# A nanobody against a strand-and-loop surface of nitrate reductase

The binder covered a patch of β-strands and neighbouring loops, where methionine, valine and leucine side chains lay among polar groups. The patch belonged to a nitrate reductase from the Terrabacteria group, possibly a single domain of the enzyme, and the binder was a 115-residue nanobody (VHH).

Target sequence: MIVNPGGSSNPENAGRIREIKQWVSEKLSLSDETTVMVTELRCTEPGCPPLETVIAIMEPEKPLQQHKIHKPVVEVEIEDILDIAGERTPGD

Starting nanobody: QVQLQESGGGLVQPGGSLRLSCAASGSISRYLFLGWYRQPPGKQREWVATIAYNDETAYADSVKGRFAISRDNAKNTVYLQMNDLKPEDTAVYYCNASALSEESWGQGTQVTVSS

Co-folded model of the target and the binder:
Amino acid sequence: MIVNPGGSSNPENAGRIREIKQWVSEKLSLSDETTVMVTELRCTEPGCPPLETVIAIMEPEKPLQQHKIHKPVVEVEIEDILDIAGERTPGD
Amino acid sequence: QVQLQESGGGLVQPGGSLRLSCAASGSISRYLFLGWYRQPPGKQREWVATIAYNDETAYADSVKGRFAISRDNAKNTVYLQMNDLKPEDTAVYYCNASALSEESWGQGTQVTVSS
């Protein structure tokens, strides 16, 4: 299991985290009762990207949903969020 | 196989407090998210609180300011401190542990808030 200590309080991360939460809520049309958490995960395996972003979505009637973006928080763009919205369609 | 067991439920008067515990059969430090859900009588299960591996917490609006989630990795235990309890908090409370490829649920513990 990959759980690393890390995640310093970086002001740039905090601002981008707020943007990502807003993008997720708006682009996935989430209800006001839905909570979104955004966290940065450090990968310790060789050849792995050093930082990845995990988005967790807590909806009242569903189990927790997780989406991983293979970028650090500061590199996440709105296109990545739109890709998550597209992935909600069954497929490969 | 990780098993979760809730305890600490019971009958309490409005305004009272309870502390729920969720004991895990193995390490909880490997889970990205640990949480509590509840199922009120005749209603669907609803999310209550979550604590992430970095100790960030989130709460449903209905419990903010009254409930607090915490964990003790050394004891492999997750806690839910419930204060200022109301009849609306009556439910079976479930513990959940989630990682990217792994999810576990407890069996539930009954909380009843009644005069």
């Amino acid at each position: 299991m990959i759980v690393n200590p890390g995640g310093s309080s970086n002001p740039e991360n905090a601002g981008r985290i707020r943007e990502i939460k807003q993008w997720v809520s708006e682009k996935l049309s989430l209800s006001d009762e839905t909570t979104v958490m955004v966290t940065e995960l450090r990968c310790t395996e060789p050849g792995c990207p050093p930082l990845e972003t995990v988005i967790a979505i807590m909806e009242p009637e569903k189990p927790l949903q997780q989406h991983k973006i293979h970028k650090p928080v500061v590199e996440v763009e709105i296109e990545d969020i739109l890709d998550i919205a597209g992935e909600r369609t069954p497929g490969d | 196989q990780v098993q979760l067991q809730e305890s600490g439920g019971g009958l309490v008067q409005p305004g009272g407090s309870l502390r729920l515990s969720c004991a895990a059969s193995g390490s909880i430090s490997r889970y990205l998210f640990l949480g509590w859900y509840r199922q009120p009588p005749g209603k669907q299960r609803e999310w209550v609180a979550t604590i992430a591996y970095n100790d960030e917490t989130a709460y449903a609006d209905s419990v903010k300011g009254r409930f607090a989630i915490s964990r003790d990795n050394a004891k492999n235990t997750v806690y839910l401190q419930m204060n200022d309890l109301k009849p609306e908090d009556t439910a079976v409370y479930y513990c959940n542990a989630s990682a990217l490829s792994e999810e576990s649920w407890g069996q539930g513990t009954q909380v009843t808030v009644s005069s």

All structures and binding changes here were computed, not measured in a laboratory. Each variant was made from the current lead, the best design up to that point, and compared with it. Numbering runs sequentially along each chain, without an antibody scheme, and residues are the binder's unless assigned to the target.

## 1. E56D and A58L

E56 and A58, both in CDR2, rested against target M37. With E56D and A58L in place, the binder was predicted to bind worse. No reliable pose emerged. Leucine may have been too bulky beside the methionine, but the mutations were not tested apart.

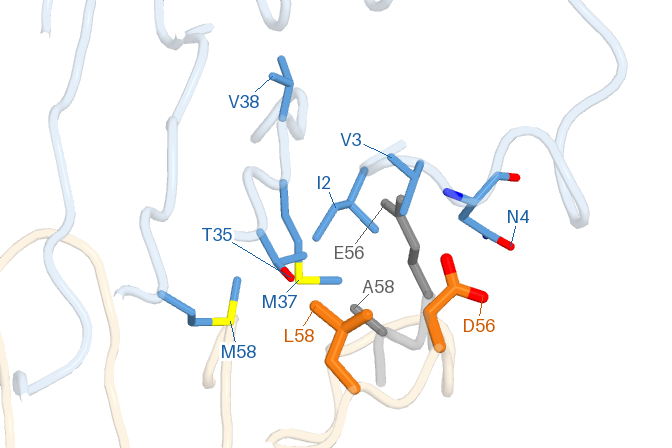
E56D and A58L near target T35, M37 and M58, with old side chains gray, new ones orange and target residues blue. Dashes in these pictures mark polar contacts in a single prediction; the discussion ignores those that don't recur across predictions.

## 2. F33L and Y59P

F33 in CDR1 lay against target M37, V54, A56, L64 and Q66, while Y59 in CDR2 grazed target T35. The predicted outcome for F33L with Y59P was a loss. The binder could not be placed with confidence. Leucine offers less surface than phenylalanine and proline restricts the backbone, so either could have contributed.

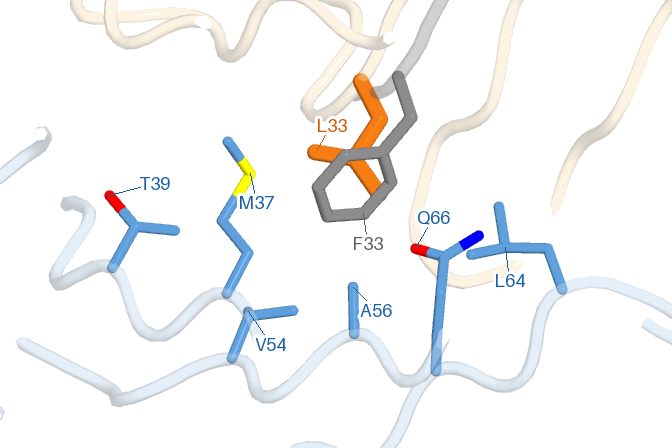
F33L among target M37, V54, A56, L64 and Q66.

## 3. E56I and S98L

E56 touched target M37, and S98 in CDR3 hydrogen-bonded to target Q66. Together, E56I and S98L were expected to weaken the complex. The pose was uncertain, although a leucine side chain could not have kept the serine's hydrogen bond.

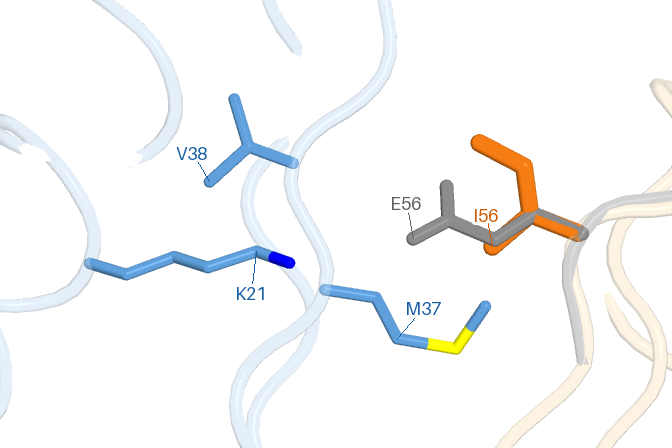
E56I, laid onto the earlier design's pose, near target K21, M37 and V38.

## 4. F33L and E103L

F33L again replaced the ring lying across target M37, V54, A56, L64 and Q66, this time with E103L in CDR3, where the glutamate brushed target P63. The model indicated impaired binding and gave no dependable pose. Two losses sharing F33L suggested, without proving, that the ring mattered.

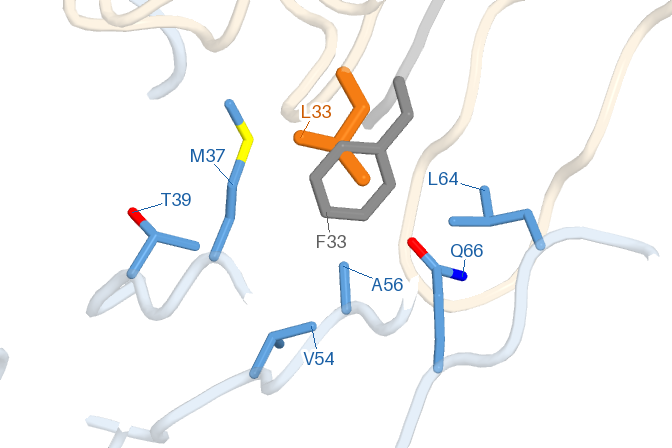
F33L with target M37, T39, V54, A56, L64 and Q66.

## 5. E56W and S98Q

These mutations exchanged E56, beside target M37, and S98, bonded to target Q66, for larger residues. Introduced into the binder, E56W and S98Q compromised the predicted affinity. No convincing pose was found. Glutamine can still hydrogen-bond, so size may have been the difficulty at either position.

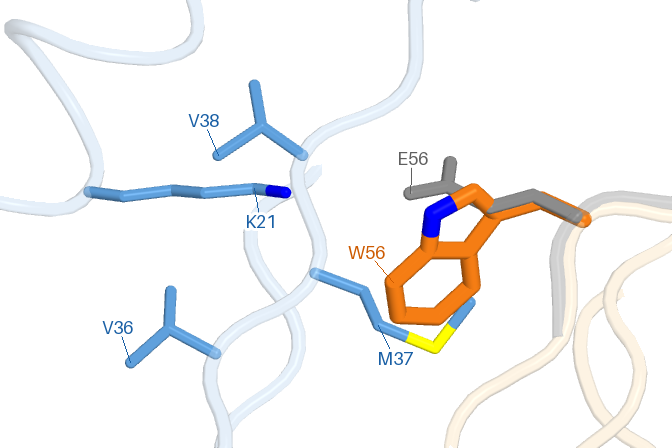
E56W, laid onto the earlier design's pose, near target V36, M37 and V38.

## 6. Y53H and N54L

In CDR2, Y53 contacted target V3 and L41 and hydrogen-bonded to the backbone of target E40, while N54 skimmed target T39. With Y53H and N54L, the binder was predicted to bind better, and this variant became the current lead.

H53 kept the backbone bond and settled against target T39, which F33 now also reached. L54 made only glancing contact with target G6, G7, T39 and E40. The smaller ring may have allowed a closer fit to the strand, though the credit belonged to the pair.

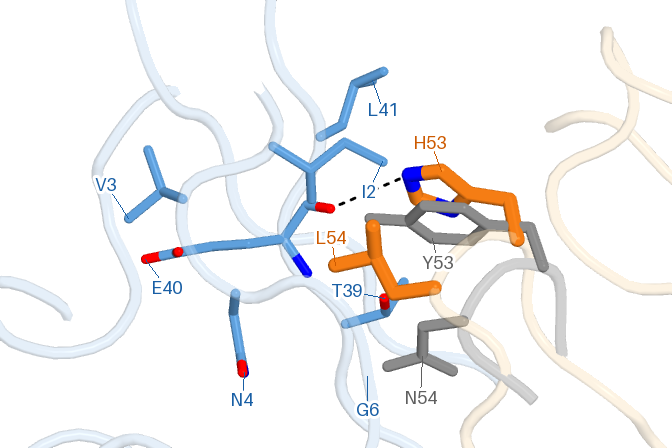
Y53H and N54L near target G6, T39, E40 and L41.

## 7. L32I and E56D

L32 in CDR1 leaned on target L41 and V54, and E56 on target M37. Against the current lead, the computed outcome for L32I with E56D was a loss. I32 kept target L41 but lost V54, and D56 scarcely reached target M37. Thinner nonpolar contact was a possible cause.

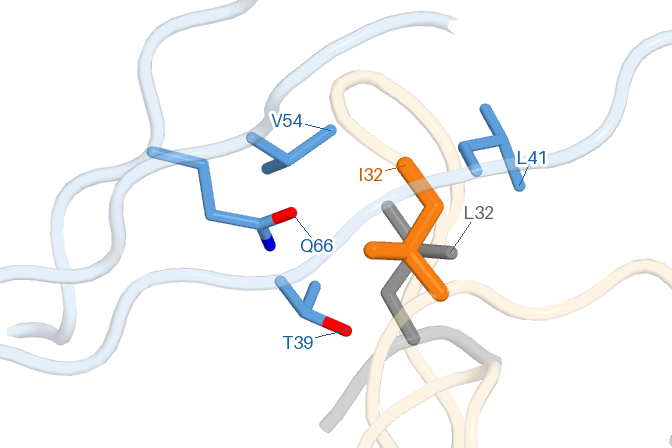
L32I beside target T39, L41 and V54.

## 8. L32I and L54F

L32I again altered the contact with target L41 and V54, while L54F replaced a leucine lightly touching target G6, G7, T39 and E40. The pair was expected to weaken the complex.

This time I32 kept both partners, F54 lay against target E40, and L100 gained target Q66. However, H53 lost its bond to the target E40 backbone, perhaps disturbed by the neighbouring ring.

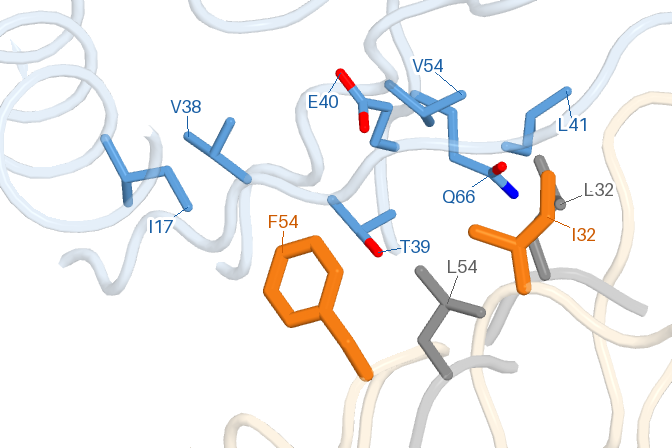
L54F and L32I with target T39, E40, L41 and V54.

## 9. A52D

A52 in CDR2 made only marginal contact with target M37. For A52D alone, the model indicated improved binding, and the mutation was carried forward. D52 sat against the methionine. No new hydrogen bond or salt bridge to the target was seen for it, so its extra reach may have mattered more than its charge.

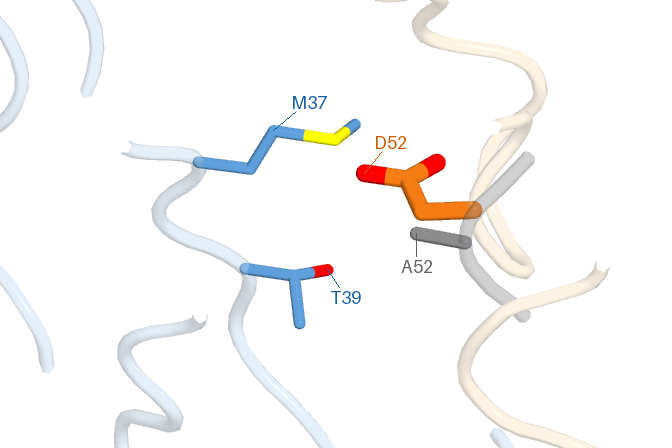
A52D beside target M37 and T39.

## 10. L54W

L54 now brushed target N4, S8, T39 and E40. Introduced into the current lead, L54W lowered the predicted affinity.

W54 spread over target N4 to G7 and hydrogen-bonded to target N4 and E40, while E56 gained a bond to target S8. Yet H53 lost a hydrogen bond it had by then formed with target T39. As with phenylalanine, an aromatic residue at 54 seemed to come at the histidine's expense, which the added contacts apparently did not repay.

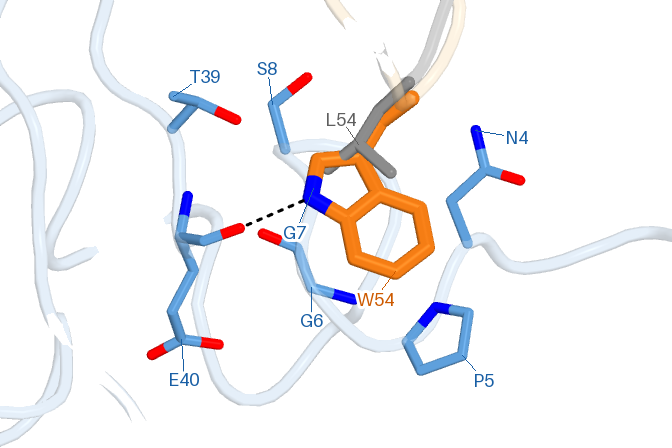
L54W among target N4, P5, G6, G7, T39 and E40.

## 11. S29R and A58S

S29 in CDR1 grazed target V3, and A58 touched target M37. With S29R and A58S in place, the binder was predicted to bind far worse. R29 found no stable partner, while S58 stayed against the methionine. A hydroxyl may suit that nonpolar spot poorly, but the contacts did not explain so large a drop.

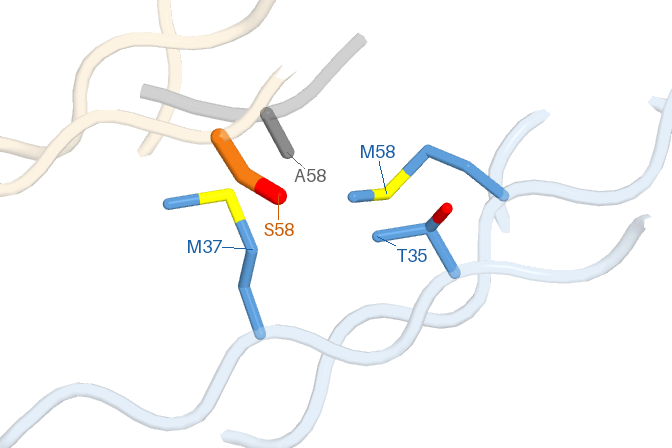
A58S near target T35, M37 and M58.

## 12. A58V and L100S

A58 met target M37, and L100 in CDR3 lay against target V54 and K68. The modelled outcome for A58V with L100S was a loss.

V58 added target T35, F33 regained target M37, and framework Q44 met target E61. S100, however, only skimmed target Q66 and K68. Losing the leucine's nonpolar surface may have outweighed those additions.

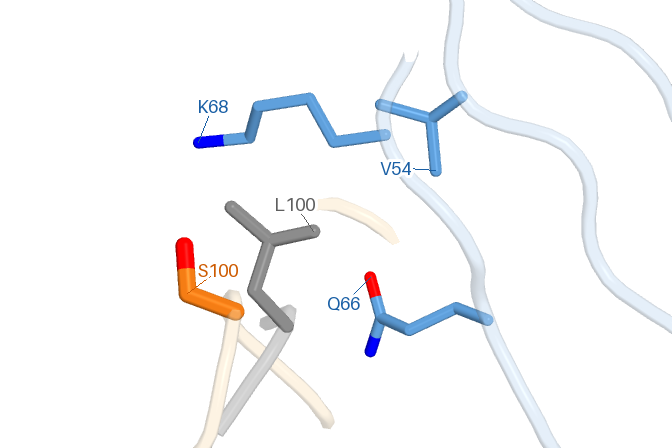
L100S near target V54, Q66 and K68.

## 13. E56D and A99S

By this stage E56 hardly touched target M37, and A99 in CDR3 was only loosely in contact with target Q66. E56D with A99S was expected to strengthen the complex, and both mutations entered the current lead.

D56 hydrogen-bonded to the side chain and backbone of target S8, and the S99 backbone bonded to target Q66. These bonds plausibly secured separate parts of the interface. E56D had appeared in two losing variants, so any benefit from it probably depended on the surrounding sequence.

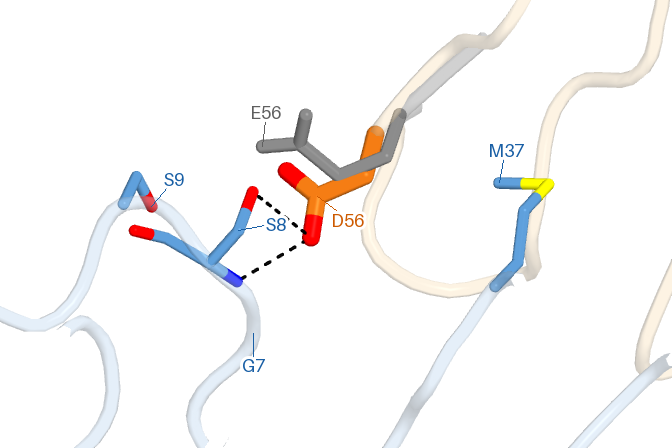
E56D with target G7, S8, S9 and M37.

## 14. F33Y and S98R

F33 contacted target T39, V54, A56, L64 and Q66, and S98 hydrogen-bonded to target Q66. For F33Y with S98R, the model indicated severely impaired binding.

Y33 bonded to target T39, and R98 kept the bond to target Q66 while reaching target L64. But H53 lost its bonds to target T39 and E40, L54 left target P5, and framework E46 came near the like-charged target E61. The larger side chains may have shifted the binder, with the tyrosine hydroxyl competing against H53 for the threonine.

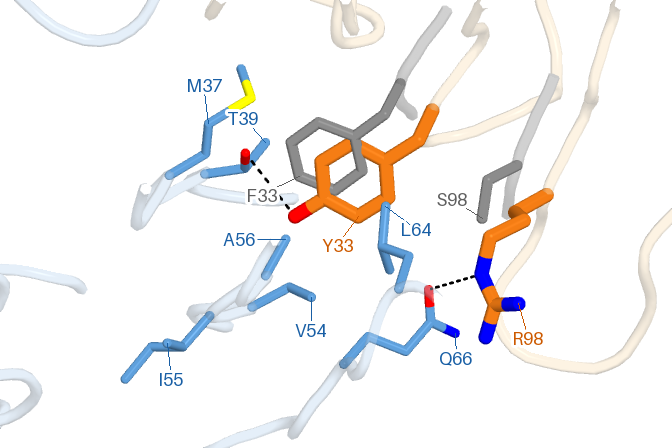
F33Y and S98R among target T39, V54, A56, L64 and Q66.

## 15. L100F

L100 lay against target V54, Q66 and K68. Introduced alone, L100F compromised the predicted affinity. F100 kept those partners and added target H67, and D52 gained target T39. However, L54 lost target P5 and D56 lost a hydrogen bond to target S8. The ring may have tilted CDR2 away from the target's N-terminal loop.

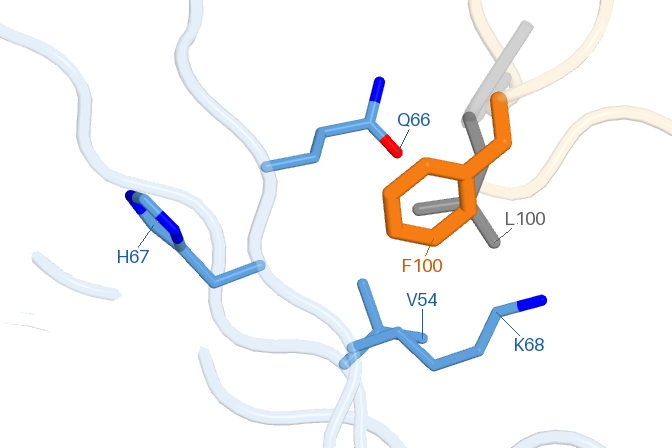
L100F beside target V54, Q66, H67 and K68.

## 16. A58L and L100K

A58 rested on target M37, and L100 on target V54, Q66 and K68. With A58L and L100K, the binder was predicted to bind far worse. No trustworthy pose remained. Crowding at 58 and a positive charge near target K68 were both possible causes.

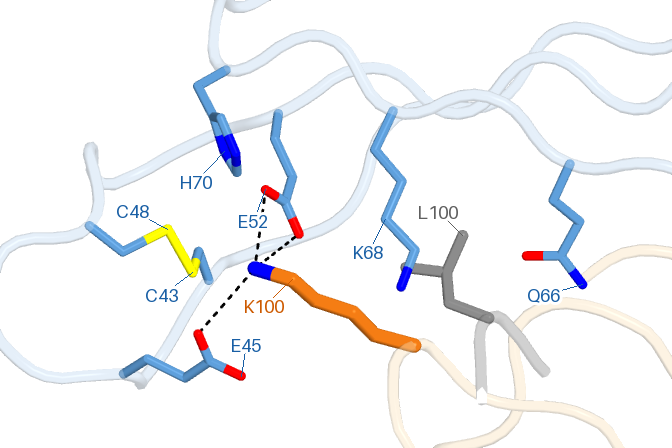
L100K with target E52, Q66, K68 and H70.

## 17. S99K and S101K

In CDR3, the S99 backbone hydrogen-bonded to target Q66, while S101 had no lasting target contact. The predicted outcome for S99K with S101K was a gain, and both were kept.

K99 only brushed target Q66, and K101 found no steady partner. L100 exchanged its close contact with target Q66 for a backbone hydrogen bond. The contacts explained little, although a shifted loop or general attraction to this acidic target might have helped.

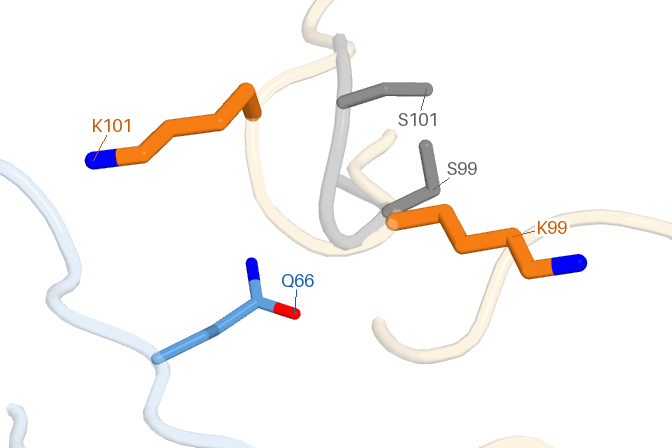
S99K and S101K near target Q66.

## The resulting design

Variant 17 was the best overall, carrying A52D, Y53H, N54L, E56D, A99K and S101K relative to the start. It was predicted to bind far better than the starting nanobody, with a confidently modelled interface.

Final sequence: QVQLQESGGGLVQPGGSLRLSCAASGSISRYLFLGWYRQPPGKQREWVATIDHLDDTAYADSVKGRFAISRDNAKNTVYLQMNDLKPEDTAVYYCNASKLKEESWGQGTQVTVSS

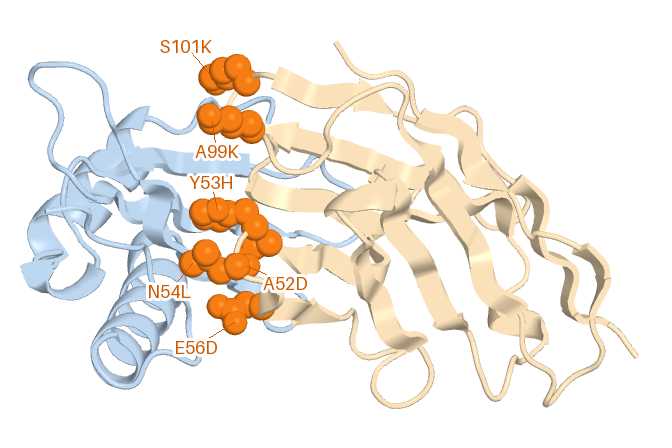
The whole final complex, with the target pale blue, the binder pale orange and side chains that differ from the start as orange spheres.

## What the predictions favored

The predictions favored closely fitted nonpolar residues over the target's strands: L32 on target L41 and V54, F33 across target T39, V54, A56, L64 and Q66, and L100 on target V54 and K68. T50, D52 and a small A58 surrounded target M37. In the framework, W47 covered target T35 and M58 and bonded backbone to backbone with target P60, while Q44 met target E61.

Compact polar residues supplied the side-chain hydrogen bonds: H53 to target T39 and the E40 backbone, D56 to target S8, and S98 to target Q66. L54 lay against target P5 and G6, and the lysines at 99 and 101 were favored as a pair without firm contacts.

The clearest things to avoid were tryptophan at 54 and phenylalanine at 100, each tested alone. Every variant that changed position 32, 33, 58 or 98 also fared worse, though always alongside a second mutation. Added bulk was generally disfavored when its new contacts came at the cost of existing CDR2 hydrogen bonds.